Side-chain replacements in a nanobody against a Bacillaceae SCP2 domain protein

The target was an SCP2 domain-containing protein from Bacillaceae.

Target sequence: MEIKEWVGQAKNLFIKKEYLQIILPIEEKIVEFNGINEKLFVRFSKKAPFIEVIDRSIPQLRVNFTKDGWESLYSGSQRLSLLLKLKDASFDGNYRLLLLIETIFQYTSVESDKKLLENC

Starting nanobody, numbered sequentially rather than by an antibody scheme: EVQLVESGGGVVQPGGSLRLSCAASGSTSGRIFMAWYRQAPGKQRELVALIFAMGLAASADSVKGRFTISRVNAKDTVYLQMNSLRPEDTALYYCYMLKRAGRTEYDYWGQGTLVTVSS

Co-folded model of the target and the binder:
Amino acid sequence: MEIKEWVGQAKNLFIKKEYLQIILPIEEKIVEFNGINEKLFVRFSKKAPFIEVIDRSIPQLRVNFTKDGWESLYSGSQRLSLLLKLKDASFDGNYRLLLLIETIFQYTSVESDKKLLENC
Amino acid sequence: EVQLVESGGGVVQPGGSLRLSCAASGSTSGRIFMAWYRQAPGKQRELVALIFAMGLAASADSVKGRFTISRVNAKDTVYLQMNSLRPEDTALYYCYMLKRAGRTEYDYWGQGTLVTVSS
Repeated sequence: MEIKEWVGQAKNLFIKKEYLQIILPIEEKIVEFNGINEKLFVRFSKKAPFIEVIDRSIPQLRVNFTKDGWESLYSGSQRLSLLLKLKDASFDGNYRLLLLIETIFQYTSVESDKKLLENC
Repeated sequence: EVQLVESGGGVVQPGGSLRLSCAASGSTSGRIFMAWYRQAPGKQRELVALIFAMGLAASADSVKGRFTISRVNAKDTVYLQMNSLRPEDTALYYCYMLKRAGRTEYDYWGQGTLVTVSS
């Protein structure tokens, strides 16, 4: 799955589960996601549409994934915090945004929702 | 089965502080978050603050800067620190836990603890 498709799933989650909007930043924040063949700038905000792919902008957080890192994170077999420790992901920037991203991944895993929840 | 027990409610003057606590017992496997909700007479129950199992916490805009949710280690005990209390904060405060197994979510509610803010 591409990072852009995950962003769409995350947007739908925050639309469907309004209580989750509480964790979105009041002032918009921009996260740069970097995969093997994909670079995206994504805006996060409490104002609709909550999560949106945008044109290149100055990000408060950059997150980078290896191919294996992205696939394991998306499938739910590994948490982002473990990928960072193992060097299958890296980041630079705002740590609070990083926690937000990890929380959203916990909710959006396609095949492994049960597995991710049990790791807590 | 999960049981949630709140404590710390009471009567306080405007501007005062209270700390609510919620102790969870039973199986917390699959916990997504714990939260505080409140319900004033004649109003719908509203989310006040939540904390995810991995530690991300947030408070509702109506109480941001005044109320803080926190968690203490292995007991799955959560607190709500309430500062600068106002009469509109008067409500029954409930502890809440959301768990997930597969695609099914399970919720658990405490009995509530009353907070009254009056002069």

All structures and binding effects described here, however plausible, were computed and not measured.

The first step, I32L/F52W, outperformed the starting nanobody in silico. In CDR1, Leu32 lay against target Tyr107 as isoleucine had. In CDR2, Trp52 kept the phenylalanine's contacts with target Leu20, Ile23, Thr103 and Tyr107 and also reached Tyr19. Binder Leu47 and Leu50 gained packing and Arg100 bonded to the backbone of target Tyr107, while binder Glu105 lost its salt bridge to target Lys17. Broader coverage of this largely nonpolar surface may have helped, though neither replacement was isolated. The variant became the parent sequence.

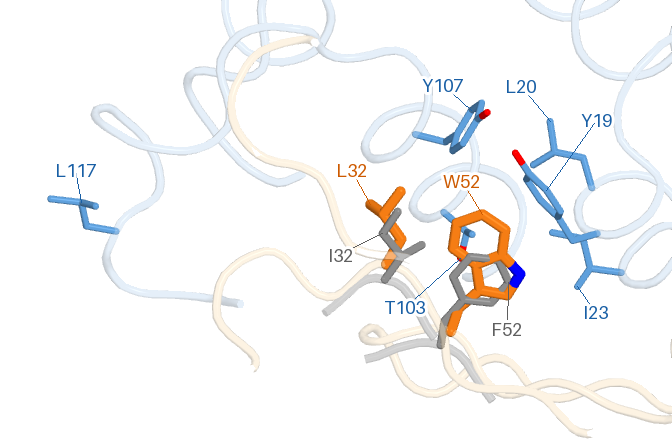
I32L/F52W near target Tyr19, Leu20, Ile23, Thr103 and Tyr107, with old side chains in gray, new ones in orange and target residues in blue. These views use one predicted model apiece and draw its polar contacts as dashes; the discussion ignores those that don't recur across predictions.

A53L/A58R, both in CDR2, was expected to reduce affinity. Leu53 found target Gln106, where alanine had made no lasting contact, and Arg58 still touched target Ile22 and Ile23. However, binder Leu56 and the backbone of Ala57 both lost hold of target Arg96. The added bulk may have displaced the loop, and the pair was dropped.

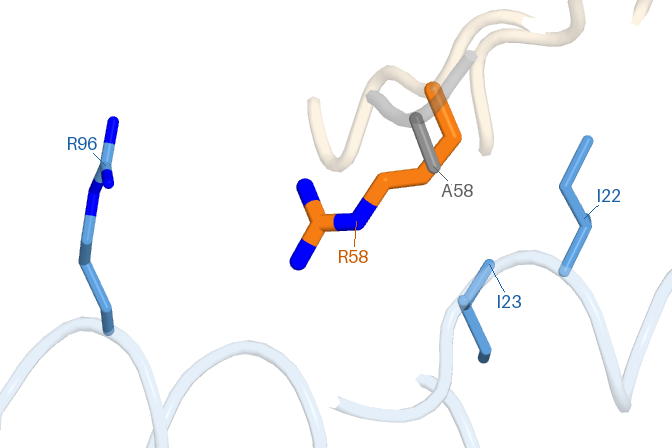
A58R with target Ile22, Ile23 and Arg96.

W52F/M54A/R100K underperformed the parent sequence in silico. Phe52 no longer reached target Tyr19 or Tyr107, and Ala54 only grazed a region where methionine had rested on target Arg79, Glu102 and Gln106. In CDR3, Lys100 kept the hydrogen bond to the target Tyr107 backbone but not the packing. Binder Leu50 and Leu98 also left target Tyr19. The overall loss of packing probably outweighed the return of the salt bridge to target Lys17.

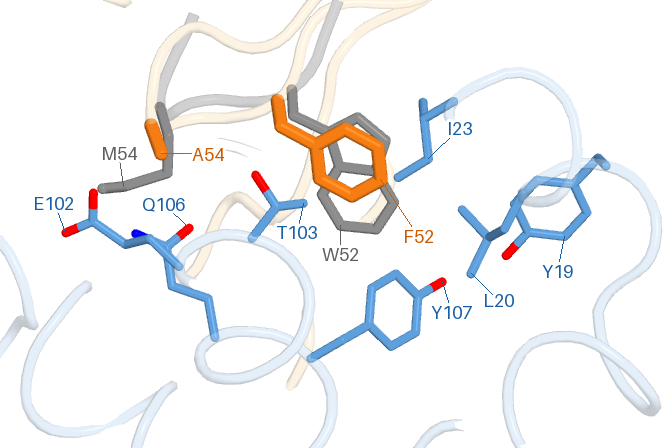
W52F/M54A with target Tyr19, Ile23, Glu102, Thr103, Gln106 and Tyr107.

With L56D/A57D, predicted binding was sharply reduced, and the complex could not be modelled with confidence. Binder Leu56 had sat among target Ile23, Arg96, Leu99 and Leu100, while Ala57 bonded to Arg96 through its backbone. Burying a carboxylate among aliphatic side chains is costly, and the nearby arginine apparently did not compensate.

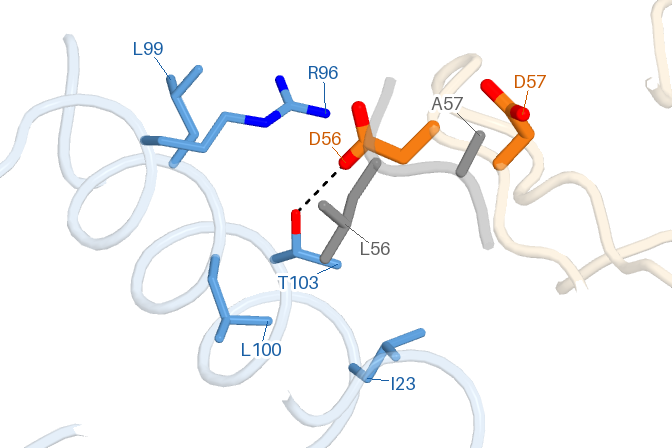
L56D/A57D with target Ile23, Arg96, Leu99, Leu100 and Thr103.

The CDR3 replacements G102V/R103K were predicted to be neutral. The original residues had only brushed target Val110 and, for the glycine, Asp113, and the new ones only brushed Asp113. This part of the loop seemed to contribute little, and the parent sequence was retained.

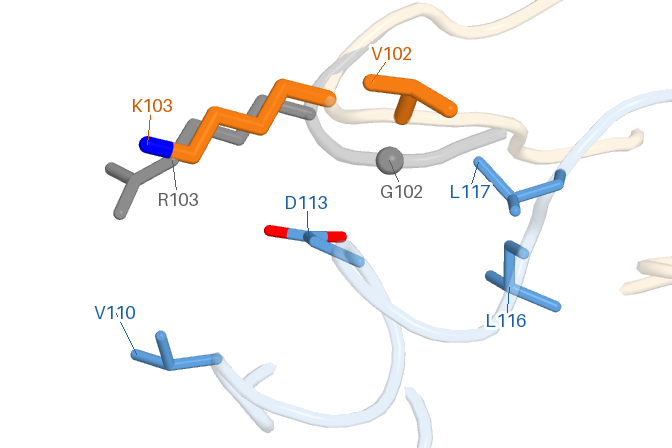
G102V/R103K near target Val110, Asp113, Leu116 and Leu117.

W52Y/A58E/S59N was expected to be a much weaker binder, and no reliable docking arrangement emerged. Binder Trp52 and Ala58 had covered the target helix that carries Ile22 and Ile23, whereas Ser59 had been marginal. Placing a hydroxyl and a carboxylate against that nonpolar face was a plausible cause, but the three replacements could not be separated.

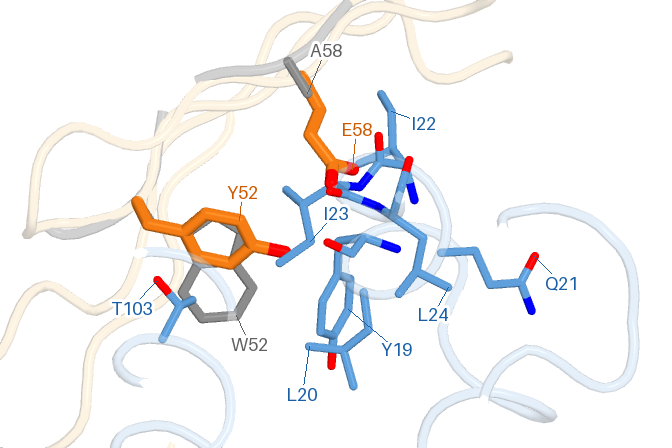
W52Y/A58E, laid onto the parent pose, with target Tyr19, Leu20, Ile22, Ile23 and Thr103.

S29F left predicted binding essentially unchanged. Serine at this CDR1 position had no steady partner, and phenylalanine reached Leu117 near the target's C-terminus. A hydrophobic contact so far toward the periphery apparently added little, and it was not kept.

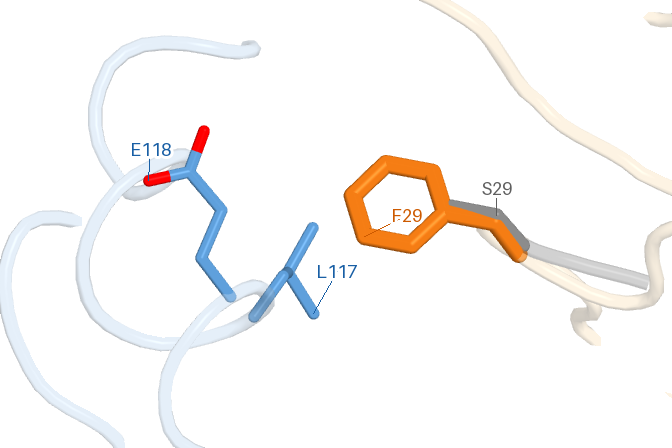
S29F with target Leu117 and Glu118.

M54N was predicted to be beneficial. Methionine had leaned on target Arg79, Glu102 and Gln106. The shorter asparagine instead settled against target Leu99 and formed hydrogen bonds with its backbone and with Glu102 and Thr103. An amide can both donate and accept hydrogen bonds, which probably suited this polar spot on the helix. Binder Glu105 also came close to the like-charged target Glu111, but the gain could be assigned to the lone replacement, which entered the parent sequence.

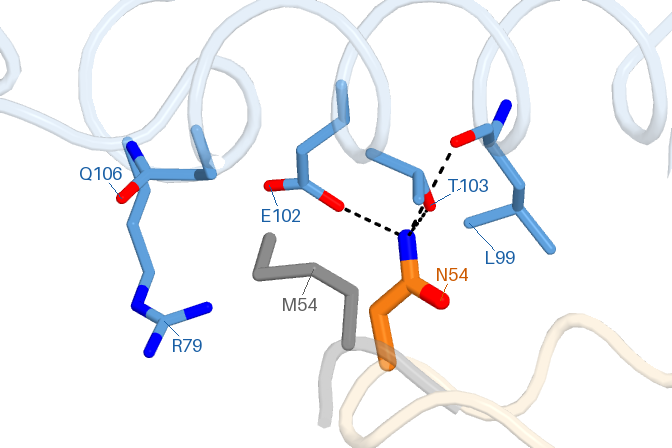
M54N with target Arg79, Leu99, Glu102, Thr103 and Gln106.

S29F/R100K performed about as well in silico as the new parent sequence. Phe29 again met target Leu117, and Lys100 traded the arginine's packing on target Val110 for a hydrogen bond to the Tyr107 backbone. Binder Glu105 moved away from target Glu111 toward Tyr19 and Tyr107. These rearrangements brought no net advantage and were not adopted.

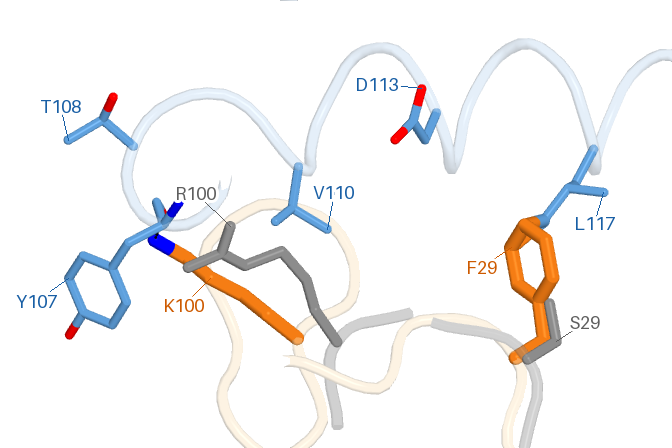
S29F/R100K, with the old binder laid onto the new pose, near target Tyr107, Val110 and Leu117.

On its own, R100K was predicted to be neutral. The same exchange occurred, with contact at target Val110 giving way to a backbone hydrogen bond at Tyr107. Either long, positively charged side chain seemed acceptable, and arginine stayed in place.

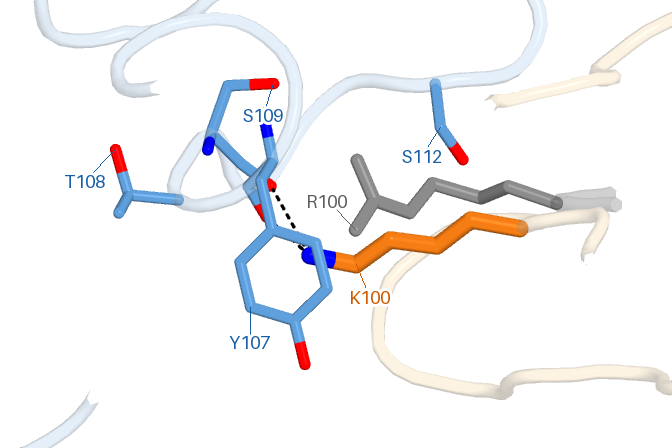
R100K, with the old binder laid onto the new pose, near target Tyr107, Thr108 and Ser109.

For S29F/R100K/A101L, predicted binding was again about the same. Phe29 and Lys100 repeated their earlier contacts, and Leu101 in CDR3 just skimmed target Asp113, where alanine had had no stable contact. The extra nonpolar surface apparently found little to bury against, so the parent sequence stood.

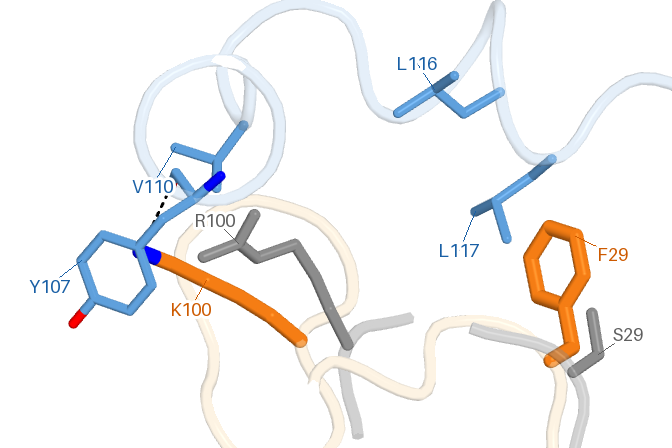
S29F/R100K, with the old binder laid onto the new pose, near target Tyr107, Val110, Leu116 and Leu117.

F33Y/L56F/L98E was predicted to be strongly deleterious. Phe56 kept the leucine's target neighbors and added Thr103, but the packing around target Tyr19 fell apart. Tyr33 in CDR1 scarcely reached it, Glu98 in CDR3 gave it up for a hydrogen bond to target Tyr107, and binder Leu50 and Trp52 lost it too. More polar residues around that ring may have been responsible, although crowding by Phe56 could not be excluded.

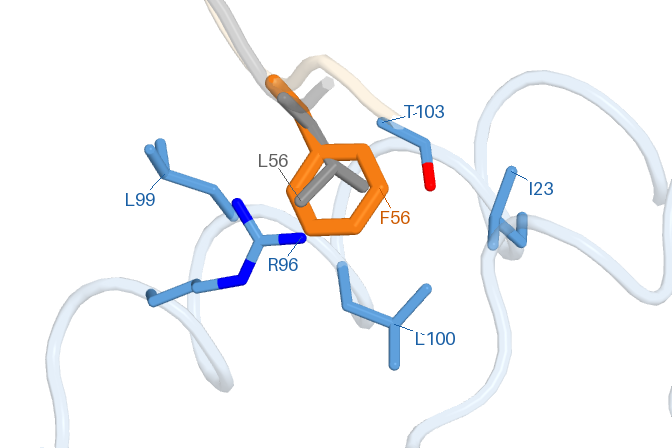
L56F with target Ile23, Arg96, Leu99, Leu100 and Thr103.

L56T/E105Y greatly underperformed in silico and yielded no trustworthy model of the complex. Threonine is shorter and more polar than leucine and probably could not fill the site beside target Ile23, Leu99 and Leu100. Tyrosine at CDR3 position 105 removed a charge that had been unfavorably near target Glu111 but also paired with Lys114. Either replacement could have contributed.

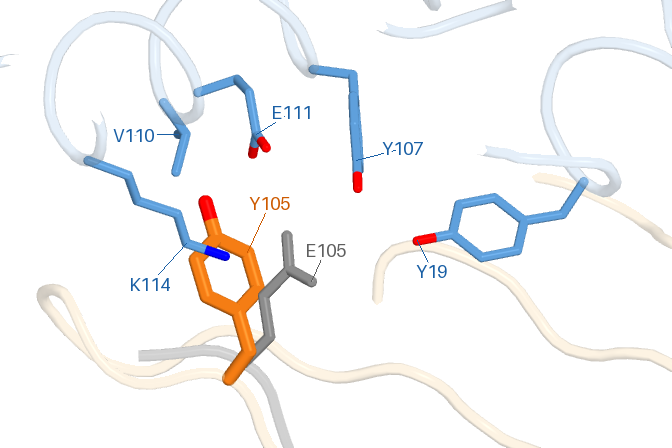
E105Y, laid onto the parent pose, with target Tyr19, Tyr107, Glu111 and Lys114.

F33M/W52A/R100K was expected to enhance affinity. Met33 retained the packing on target Tyr19, while Ala52 touched only Thr103, giving up most of the tryptophan's reach. The nanobody shifted on the target. Lys100 left target Val110 and bonded to the backbones of Tyr107 and Ser109, binder Leu98 packed against Tyr107, and binder Glu105 moved from target Glu111 to a salt bridge with Lys17. Smaller or more flexible side chains may have permitted this new seating, so a large ring at position 52 was evidently not essential in the model. No replacement could be credited alone, and all three were carried into the parent sequence.

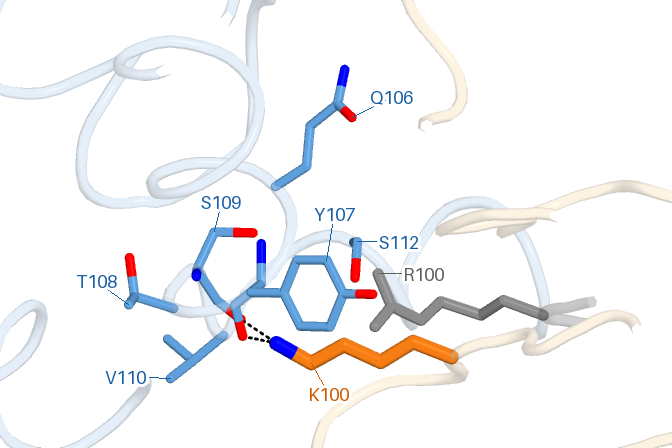
R100K with target Gln106, Tyr107, Thr108, Ser109 and Val110.

N54D/L56K was expected to reduce affinity severely, and the binder could no longer be placed confidently. Aspartate lacks the asparagine's side-chain hydrogen bond donor and would bring a negative charge beside target Glu102. Lysine would put a positive charge into the leucine's nonpolar site, close to target Arg96. Both were plausible liabilities.

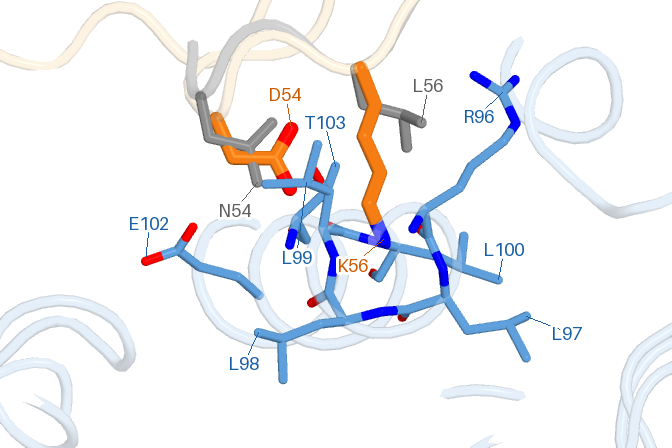
N54D/L56K, laid onto the parent pose, with target Arg96, Leu99, Leu100, Glu102 and Thr103.

Predicted binding also fell steeply with A57R/E105K. Arg57 hardly touched target Arg96, where the alanine backbone had formed a hydrogen bond, and Lys105 lost the glutamate's salt bridge to target Lys17. The pose moved, separating binder Leu56 from target Leu99 and breaking the hydrogen bonds of binder Lys100, despite new contacts from Met33 and Leu47. Each replacement added positive charge where the partner had been positive, which may have driven the shift.

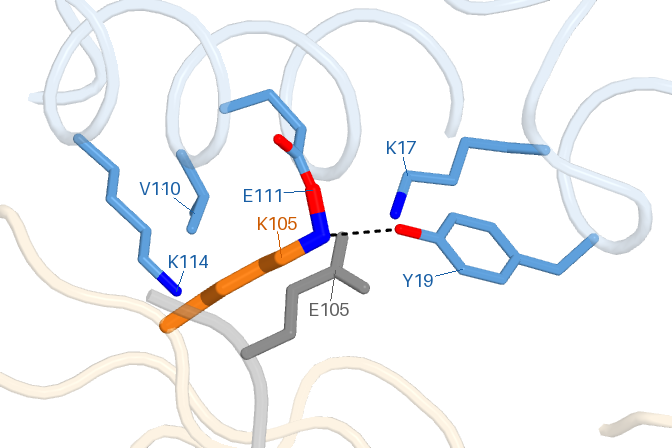
E105K with target Lys17, Tyr19, Glu111 and Lys114.

N54K/G102N was expected to be a weaker binder than the parent sequence. Lys54 formed a salt bridge with target Glu102 and packed on Gln106, but it approached the like-charged Arg79 and lost the hydrogen bonds to Leu99 and Thr103. Asn102 made no steady contact where glycine had made only slight ones, and binder Leu98 left target Tyr107. The salt bridge was probably a poor trade for the asparagine's network, though G102N may have shared the blame.

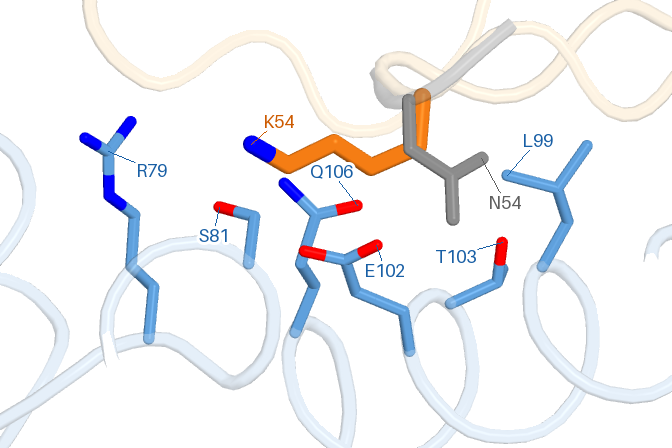
N54K with target Arg79, Leu99, Glu102, Thr103 and Gln106.

A101L was predicted to be neutral. Alanine had brushed target Leu116, and leucine packed on Leu117. As with S29F, reaching this outlying residue made no evident difference, and the replacement was not kept.

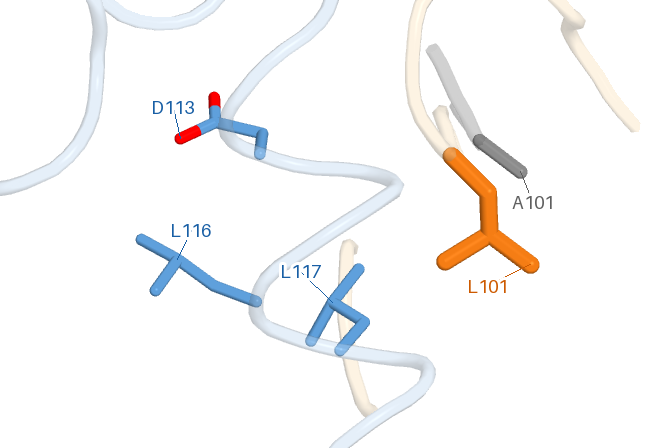
A101L with target Asp113, Leu116 and Leu117.

The best design overall carried I32L/F33M/F52A/M54N/R100K relative to the start. It outperformed the starting nanobody in silico by a wide margin, and its interface was modelled with confidence.

Final sequence: EVQLVESGGGVVQPGGSLRLSCAASGSTSGRLMMAWYRQAPGKQRELVALIAANGLAASADSVKGRFTISRVNAKDTVYLQMNSLRPEDTALYYCYMLKKAGRTEYDYWGQGTLVTVSS

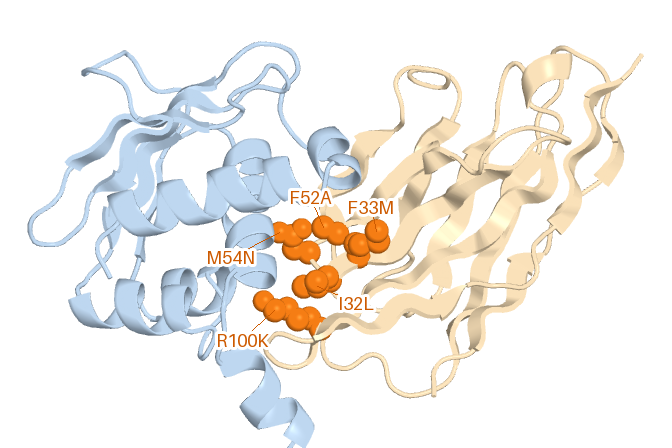
The whole final complex, with the target in pale blue, the binder in pale orange and side chains that differ from the start as orange spheres.

Taken together, the predictions favored nonpolar coverage of the target's helical surface. Binder Met33, Leu47, Leu50 and Ala58 covered target Tyr19, Ile22 and Ile23, while Leu32 and Leu98 met Tyr107. Leucine was preferred at binder position 56, among target Ile23, Arg96, Leu99 and Leu100. Every variant that changed it fared far worse, although each carried other replacements too. Position 52 accommodated tryptophan or, with accompanying replacements and a shifted pose, alanine.

The favored polar contacts were specific. The clearest was a short, neutral amide at binder position 54, bonding to target Leu99, Glu102 and Thr103. Others linked the binder Ala57 backbone to target Arg96, a basic residue at position 100 to the target backbone around Tyr107, and binder Asp61 and Glu105 to target Lys46 and Lys17, respectively. The predictions argued against introducing charge at binder positions 54, 56, 57, 58 and 98, or reversing it at 105, though only on the evidence of combined replacements. They offered no clear reward for extra hydrophobic bulk at positions 29, 101 or 102, facing the target's C-terminal end.